Engineer: The target is a DUF6455 domain-containing protein from Roseibium: MGWIDRMNERAALMGRMLETIDAMDPEQQGHSLARGLRTASGNCMNCKNAEACARWLDEHPEGTGMAPEICLNRTLFASWKKN

The starting antibody Fv, numbered sequentially along each chain, is: VH: QVQLQESGPGLVAPSQSLSITCTVSGFLLSFFRVNWVRQPPGKGLEWLGMIGIFGKTYYNSALKSRLSISKDNSKSQVFLKMNSLHTDDTARYYCARSNFSIMVYWGQGTTVTVSS VL: DIVLTQSPASLSASVGETVTITCRASGNVDELLAWYQQKQGKSPQLLVYYADDLGDGVPSRFSGSGSGTQYSLKINSLQPDDFGSYYCQHALIPPTFGGGTKLEIK

Computed backbone of the complex, before any changes:
Amino acid sequence: MGWIDRMNERAALMGRMLETIDAMDPEQQGHSLARGLRTASGNCMNCKNAEACARWLDEHPEGTGMAPEICLNRTLFASWKKN
Amino acid sequence: QVQLQESGPGLVAPSQSLSITCTVSGFLLSFFRVNWVRQPPGKGLEWLGMIGIFGKTYYNSALKSRLSISKDNSKSQVFLKMNSLHTDDTARYYCARSNFSIMVYWGQGTTVTVSS
Amino acid sequence: DIVLTQSPASLSASVGETVTITCRASGNVDELLAWYQQKQGKSPQLLVYYADDLGDGVPSRFSGSGSGTQYSLKINSLQPDDFGSYYCQHALIPPTFGGGTKLEIK
């Protein structure tokens, strides 16, 4: 798998995860940078659990409160969620 | 192969509305955000807005009152509507797909001329 | 909204020269900055993302650098194919583009 194919796959998984756990808040973004976006992207690029991540996302089409335990970004994404 | 292709009206009169369609292939709109960007002749790039995976929209604050972005995942189409056109809205309009908030794939663009 | 100011607005250079284009942000963009190349009549193409990571297939004579509010794109040993326009873009929401730098053959 080439670099761009990996980037495409992992970008899709990360975007799906953020929206599934409701961790995107555009109303706060003007004054709070998307902290750790570079770190989160790197973790997804290096993640060994992409297939399990995709299956978990398929099983949560209505959303849920928290990323799965296998997600390297679980804590970071939780820090992006609305209170 | 990821592809995006814009289709628009070409020529539009001032005060009318612009509708442009971005047809995508090689990926699903349920997995990726799509942006709209324009470029007036001889000038720079201007971000117009984007639509997220679940349909949430974000707009350029200066143009927000005139813009509407929507999509149809089943048709692989993203739609841009801009109301109350001025001659300054003459530009080449692009759609672009983001990976990790970076616009990696761009369409060829479609030129819209706003003229009487 | 964060404003990106590119300089210079235009630049003439010869094949083989090294050039640097700068992008200054009105607020910290935390290295969420991309560079695009646009050749006459074509769509923009990604060169650099996250300030210093090269896009797929981009020659190593291109390099990005910077942090905070100050960013640069360096092109070593200019080739004929490098002439065109260059834009920076920050990836915060709402994203914005710099005003562009036109690189012309001397």

Analyst: All structures and binding effects here are computed, not measured, and may be mistaken.

Engineer: Heavy-chain F31 rests on target R16, heavy-chain F54 on target E19 and T20, and light-chain L32 on target L37. Would you expect heavy-chain F31H and F54L with light-chain L32M to help engagement?

Analyst: Yes, they should help greatly, and this design becomes the parent sequence. In a shifted pose, heavy-chain H31 keeps target R16 and hydrogen-bonds to target D58, which a phenylalanine side chain cannot do. Heavy-chain L54 loses a backbone hydrogen bond to target E19, while light-chain M32 reaches target L37 and R38. No single change can be credited.

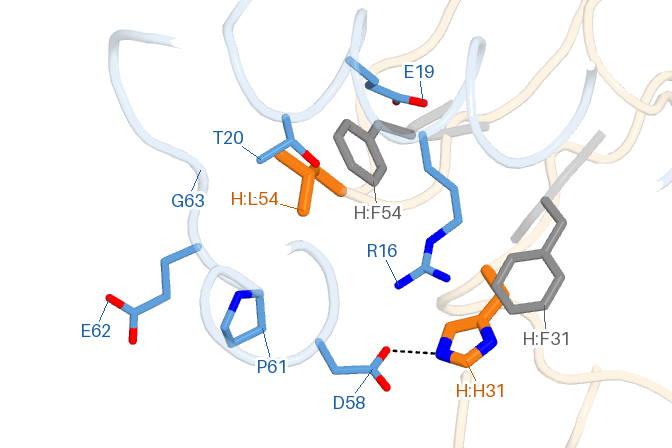
Heavy-chain F31H and F54L near target R16, E19 and D58, with old side chains gray, new ones orange and target residues blue. These views use one predicted model apiece and draw its polar contacts as dashes; the text follows the consensus of the predictions, so the two can differ.

Engineer: Light-chain L54 grazes target I4, and light-chain L92 lies against target A34. Are L54T and L92G together neutral for binding?

Analyst: No, they're predicted to be detrimental. Neither new residue keeps a steady contact, so the loss of hydrophobic surface is a likely cause.

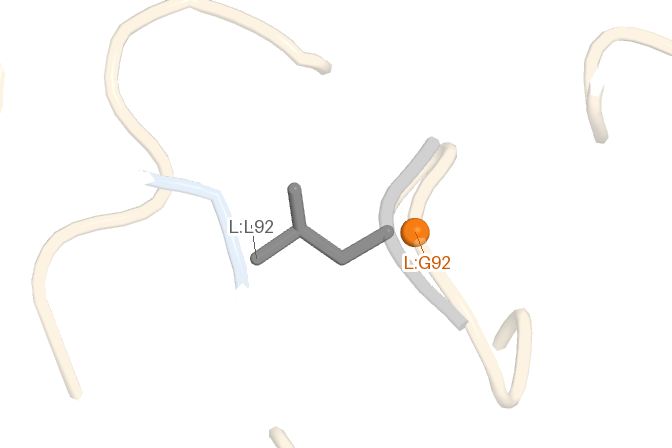
Light-chain L92G, with the old binder laid onto the new pose.

Engineer: In the heavy chain, I53 contacts target R16 and E19, K56 brushes target D22 and M24, and N99 hydrogen-bonds to target N8 while touching A11 and A12. True or false: I53R, K56H and N99Y would favor binding.

Analyst: False; they should strongly disfavor it. No reliable pose emerges, so contacts can't explain why. Arginine might be repelled by target R16, or tyrosine might crowd the helix.

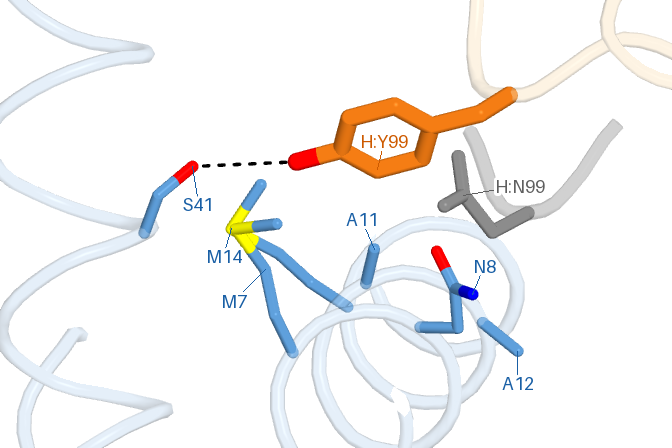
Heavy-chain N99Y near target N8, A11 and A12.

Engineer: Heavy-chain H31 engages target R16 and D58, and light-chain L54 skims target I4. Should I expect heavy-chain H31F with light-chain L54M to boost binding?

Analyst: No, expect a steep decline. The pose is again uncertain. Phenylalanine gives up the hydrogen bond to target D58, which may matter, but the methionine could also be responsible.

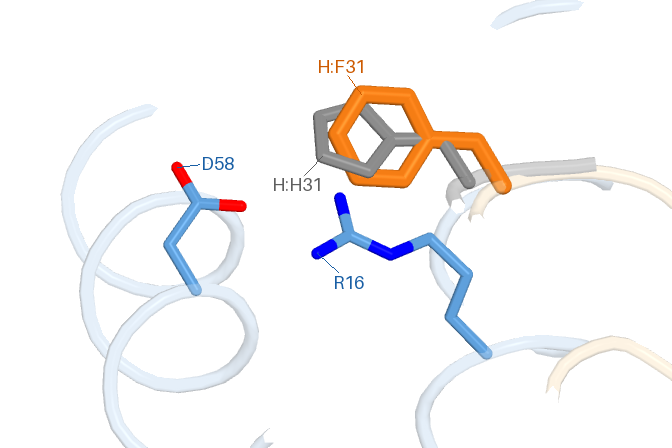
Heavy-chain H31F near target R16 and D58.

Engineer: Light-chain V29 just reaches target A34, and light-chain I93 sits on target M24. What do V29L and I93Y do to affinity?

Analyst: They lower the predicted affinity. The leucine makes no new contact, and the tyrosine lies on target P26 instead of M24. The pose shifts and the hydrogen bond to target D58 disappears, perhaps because the extra bulk displaces the binder.

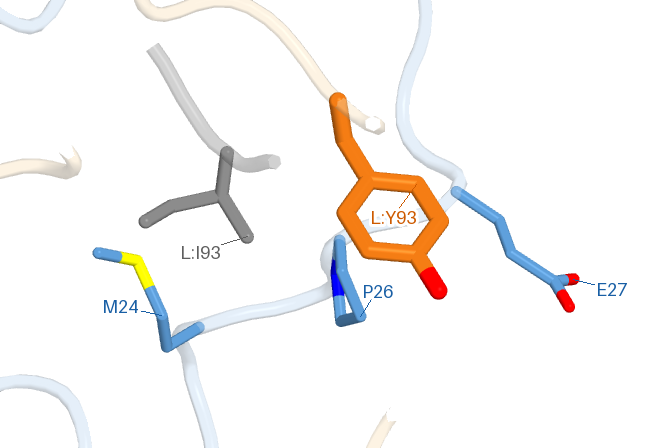
Light-chain I93Y near target M24, P26 and E27.

Engineer: Light-chain G55 has only a glancing contact with target I4. Would you expect G55V to help engagement?

Analyst: No, it should hinder engagement. Valine finds no steady partner, and heavy-chain contacts rearrange, including a loss at target D58. The loop may need glycine's backbone freedom.

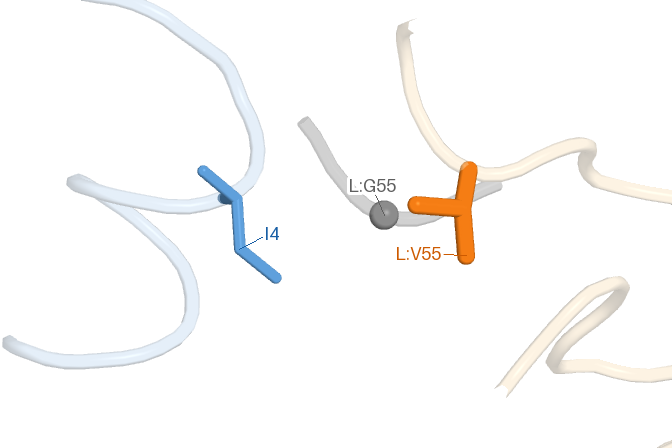
Light-chain G55V near target I4.

Engineer: Light-chain G27 has no lasting target contact, while light-chain E31 forms a salt bridge with target R38. Is the pair G27T and E31H neutral for binding?

Analyst: No, it's predicted to be beneficial, and both changes enter the parent sequence. The threonine brushes target G30 and H31. The new histidine lies against target R38, and light-chain D30 takes over the salt bridge, so the binder seems to gain packing without sacrificing charge pairing.

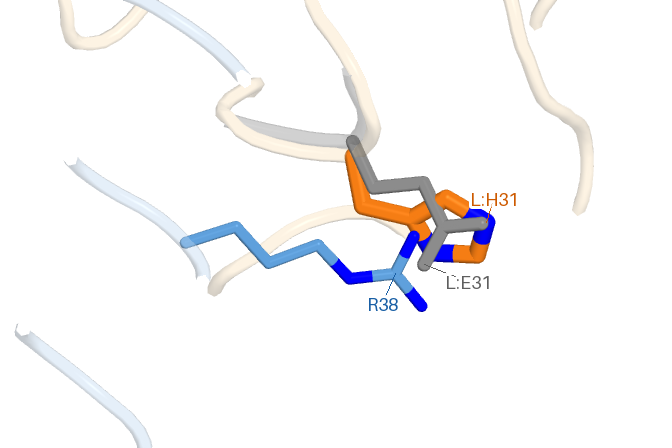
Light-chain E31H near target R38.

Engineer: Heavy-chain G52 lightly touches target E19. True or false: relative to the parent sequence, G52D would favor binding.

Analyst: False; it is expected to disfavor binding heavily. The aspartate presses against target E19, and heavy-chain R33 loses its packing with target E19 and M24. Repulsion between the negative charges is the likely reason.

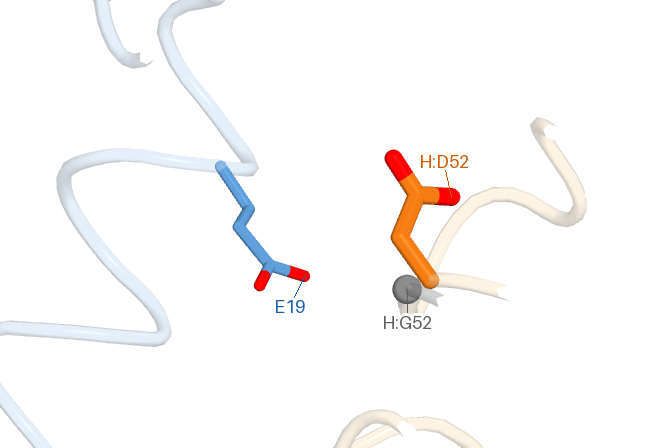
Heavy-chain G52D near target E19.

Engineer: Light-chain L92 rests on target A34. Should I expect L92F to boost binding?

Analyst: No, expect a large decline. The ring still meets target A34, but contacts vanish elsewhere, including the hydrogen bond from light-chain N28 to target H31. A rigid ring may fit poorly here. The earlier design with glycine also suffers, which is consistent with leucine being a suitable size.

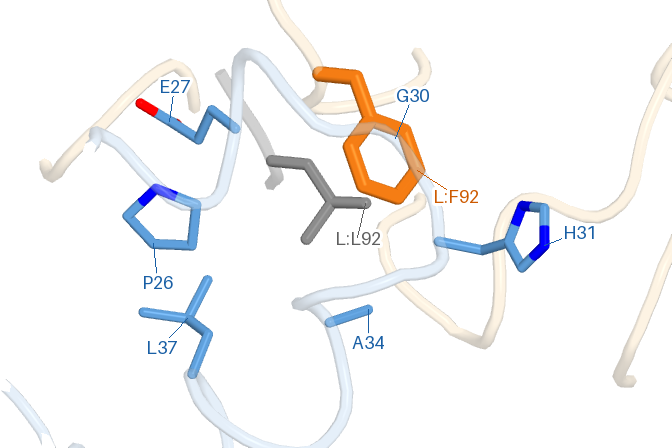
Light-chain L92F near target G30, H31, A34 and L37.

Engineer: Light-chain A91 grazes target L37. What does A91L do to affinity?

Analyst: It raises the modelled affinity and joins the parent sequence. Leucine still only grazes target L37, so the benefit looks indirect, perhaps through repositioning the loop. Light-chain L92 gains target G30 and L33, and heavy-chain K56 forms a salt bridge with target D22, although heavy-chain Y58 leaves target P26.

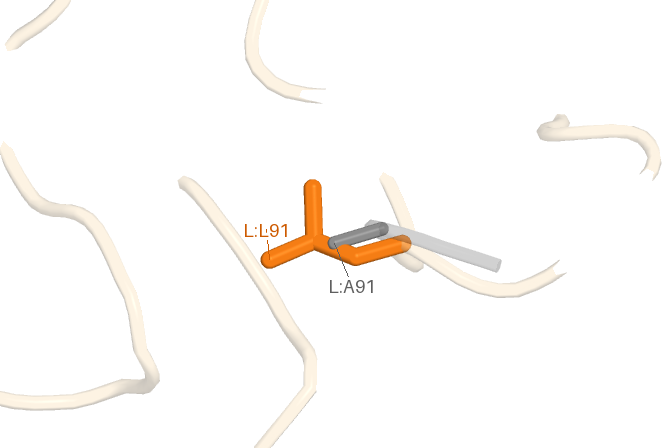
The site of light-chain A91L.

Engineer: Light-chain framework residue Y49 lies against target M7, and light-chain L54 skims target I4. Would you expect Y49G with L54R to help engagement?

Analyst: No, they should hinder it. Both new residues make only faint contact, and the salt bridge to target D22 is lost. Removing the ring from target M7 is a plausible cause, though the changes can't be separated.

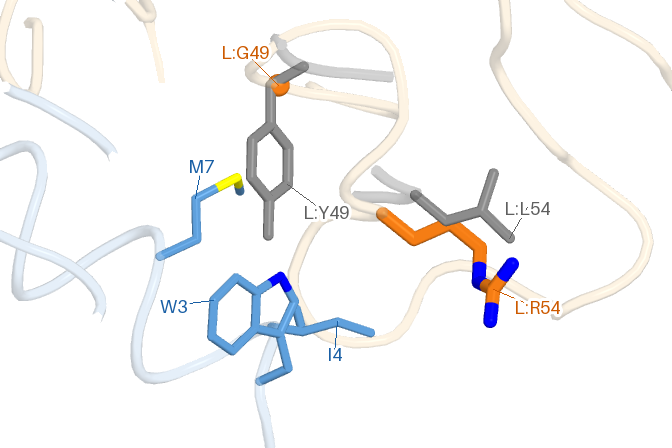
Light-chain Y49G and L54R near target W3, I4 and M7.

Engineer: Light-chain T27 brushes target G30 and H31. Is the reversion T27G neutral for binding?

Analyst: No, it's computed to be detrimental. Glycine makes no steady contact, and neighboring light-chain N28 loses its hydrogen bond to target H31. Threonine therefore appears useful in itself, possibly by steadying the loop.

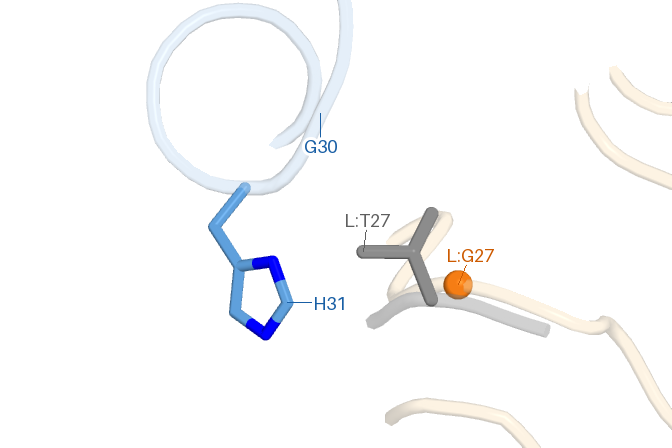
Light-chain T27G near target G30 and H31.

Engineer: Heavy-chain V104 just reaches target N8. True or false: V104T would favor binding.

Analyst: False; predicted binding falls sharply. Threonine has no stable target contact, and heavy-chain N99 and light-chain N28 and D30 lose interactions. Valine's faint contact doesn't explain so large an effect, but a polar hydroxyl might disturb the binder's own packing.

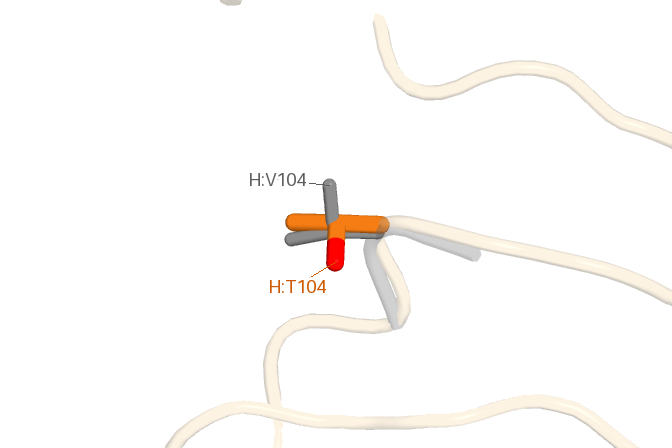
Heavy-chain V104T, with the old binder laid onto the new pose.

Engineer: Light-chain D56 sits on target I4, close to the like charge of target D5. Should I expect D56V to boost binding?

Analyst: No, expect a major decline. Valine removes the charge but also loses target I4. The pose shifts, and the heavy chain loses contacts with target D22, M24 and E62. Aspartate's role in seating the binder may outweigh any repulsion.

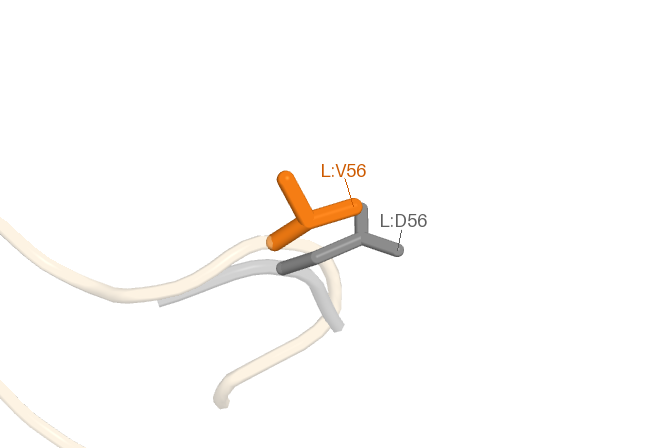
Light-chain D56V, with the old binder laid onto the new pose.

Engineer: Heavy-chain F100 nestles among target M14, G15, L18, M24 and L37, while light-chain T27 skims target G30 and H31. What do F100L and T27G do to affinity?

Analyst: They are predicted to lower it. Leucine keeps only target M14, suggesting that it underfills this hydrophobic patch, and glycine again loses contact. Since T27G is unfavorable alone, the leucine's share is uncertain.

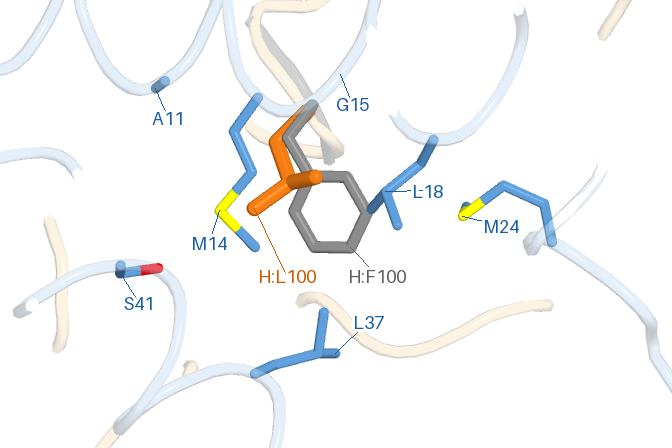
Heavy-chain F100L near target M14, G15, L18, M24 and L37.

Engineer: Which design comes out best overall?

Analyst: The one carrying heavy-chain F31H and F54L with light-chain G27T, E31H, L32M and A91L. Its interface is confidently modelled, and it is predicted to bind far better than the start. Its sequence is: VH: QVQLQESGPGLVAPSQSLSITCTVSGFLLSHFRVNWVRQPPGKGLEWLGMIGILGKTYYNSALKSRLSISKDNSKSQVFLKMNSLHTDDTARYYCARSNFSIMVYWGQGTTVTVSS VL: DIVLTQSPASLSASVGETVTITCRASTNVDHMLAWYQQKQGKSPQLLVYYADDLGDGVPSRFSGSGSGTQYSLKINSLQPDDFGSYYCQHLLIPPTFGGGTKLEIK

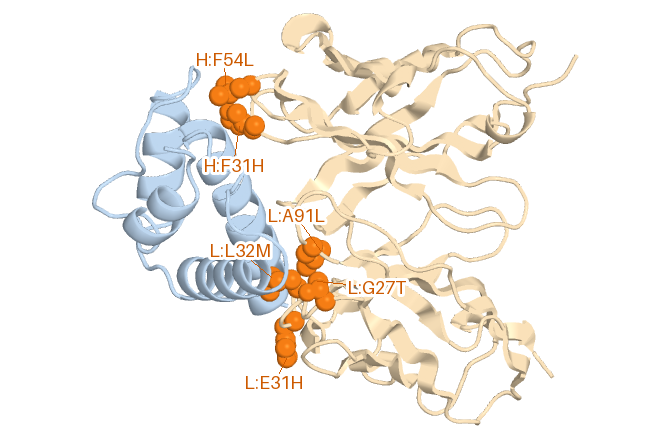
The final complex, with the target pale blue, the binder pale orange and side chains that differ from the start as orange spheres.

Engineer: What does this target want from a binder?

Analyst: The predictions favor hydrophobic packing flanked by complementary charges. Aromatic heavy-chain F100 covers the patch around target M14, L18 and L37, and light-chain Y49 and Y50 cover target M7. Medium-sized hydrophobic side chains suit light-chain 32 and 92, against target A34 and L37, and light-chain 93, against target M24 and P26. Heavy-chain H31 and I53 rest on target R16, though the histidine's bond to target D58 is absent from the final model.

The favored design pairs positive heavy-chain R33 and K56 with target E19 and D22, and negative light-chain D30 with target R38. The predictions also favor keeping light-chain D56, along with residues that have little direct contact: light-chain T27, G55 and L91, and heavy-chain V104.

They argue against an acid at heavy-chain 52 beside target E19, phenylalanine at light-chain 92, valine at light-chain 55 or 56, and threonine at heavy-chain 104.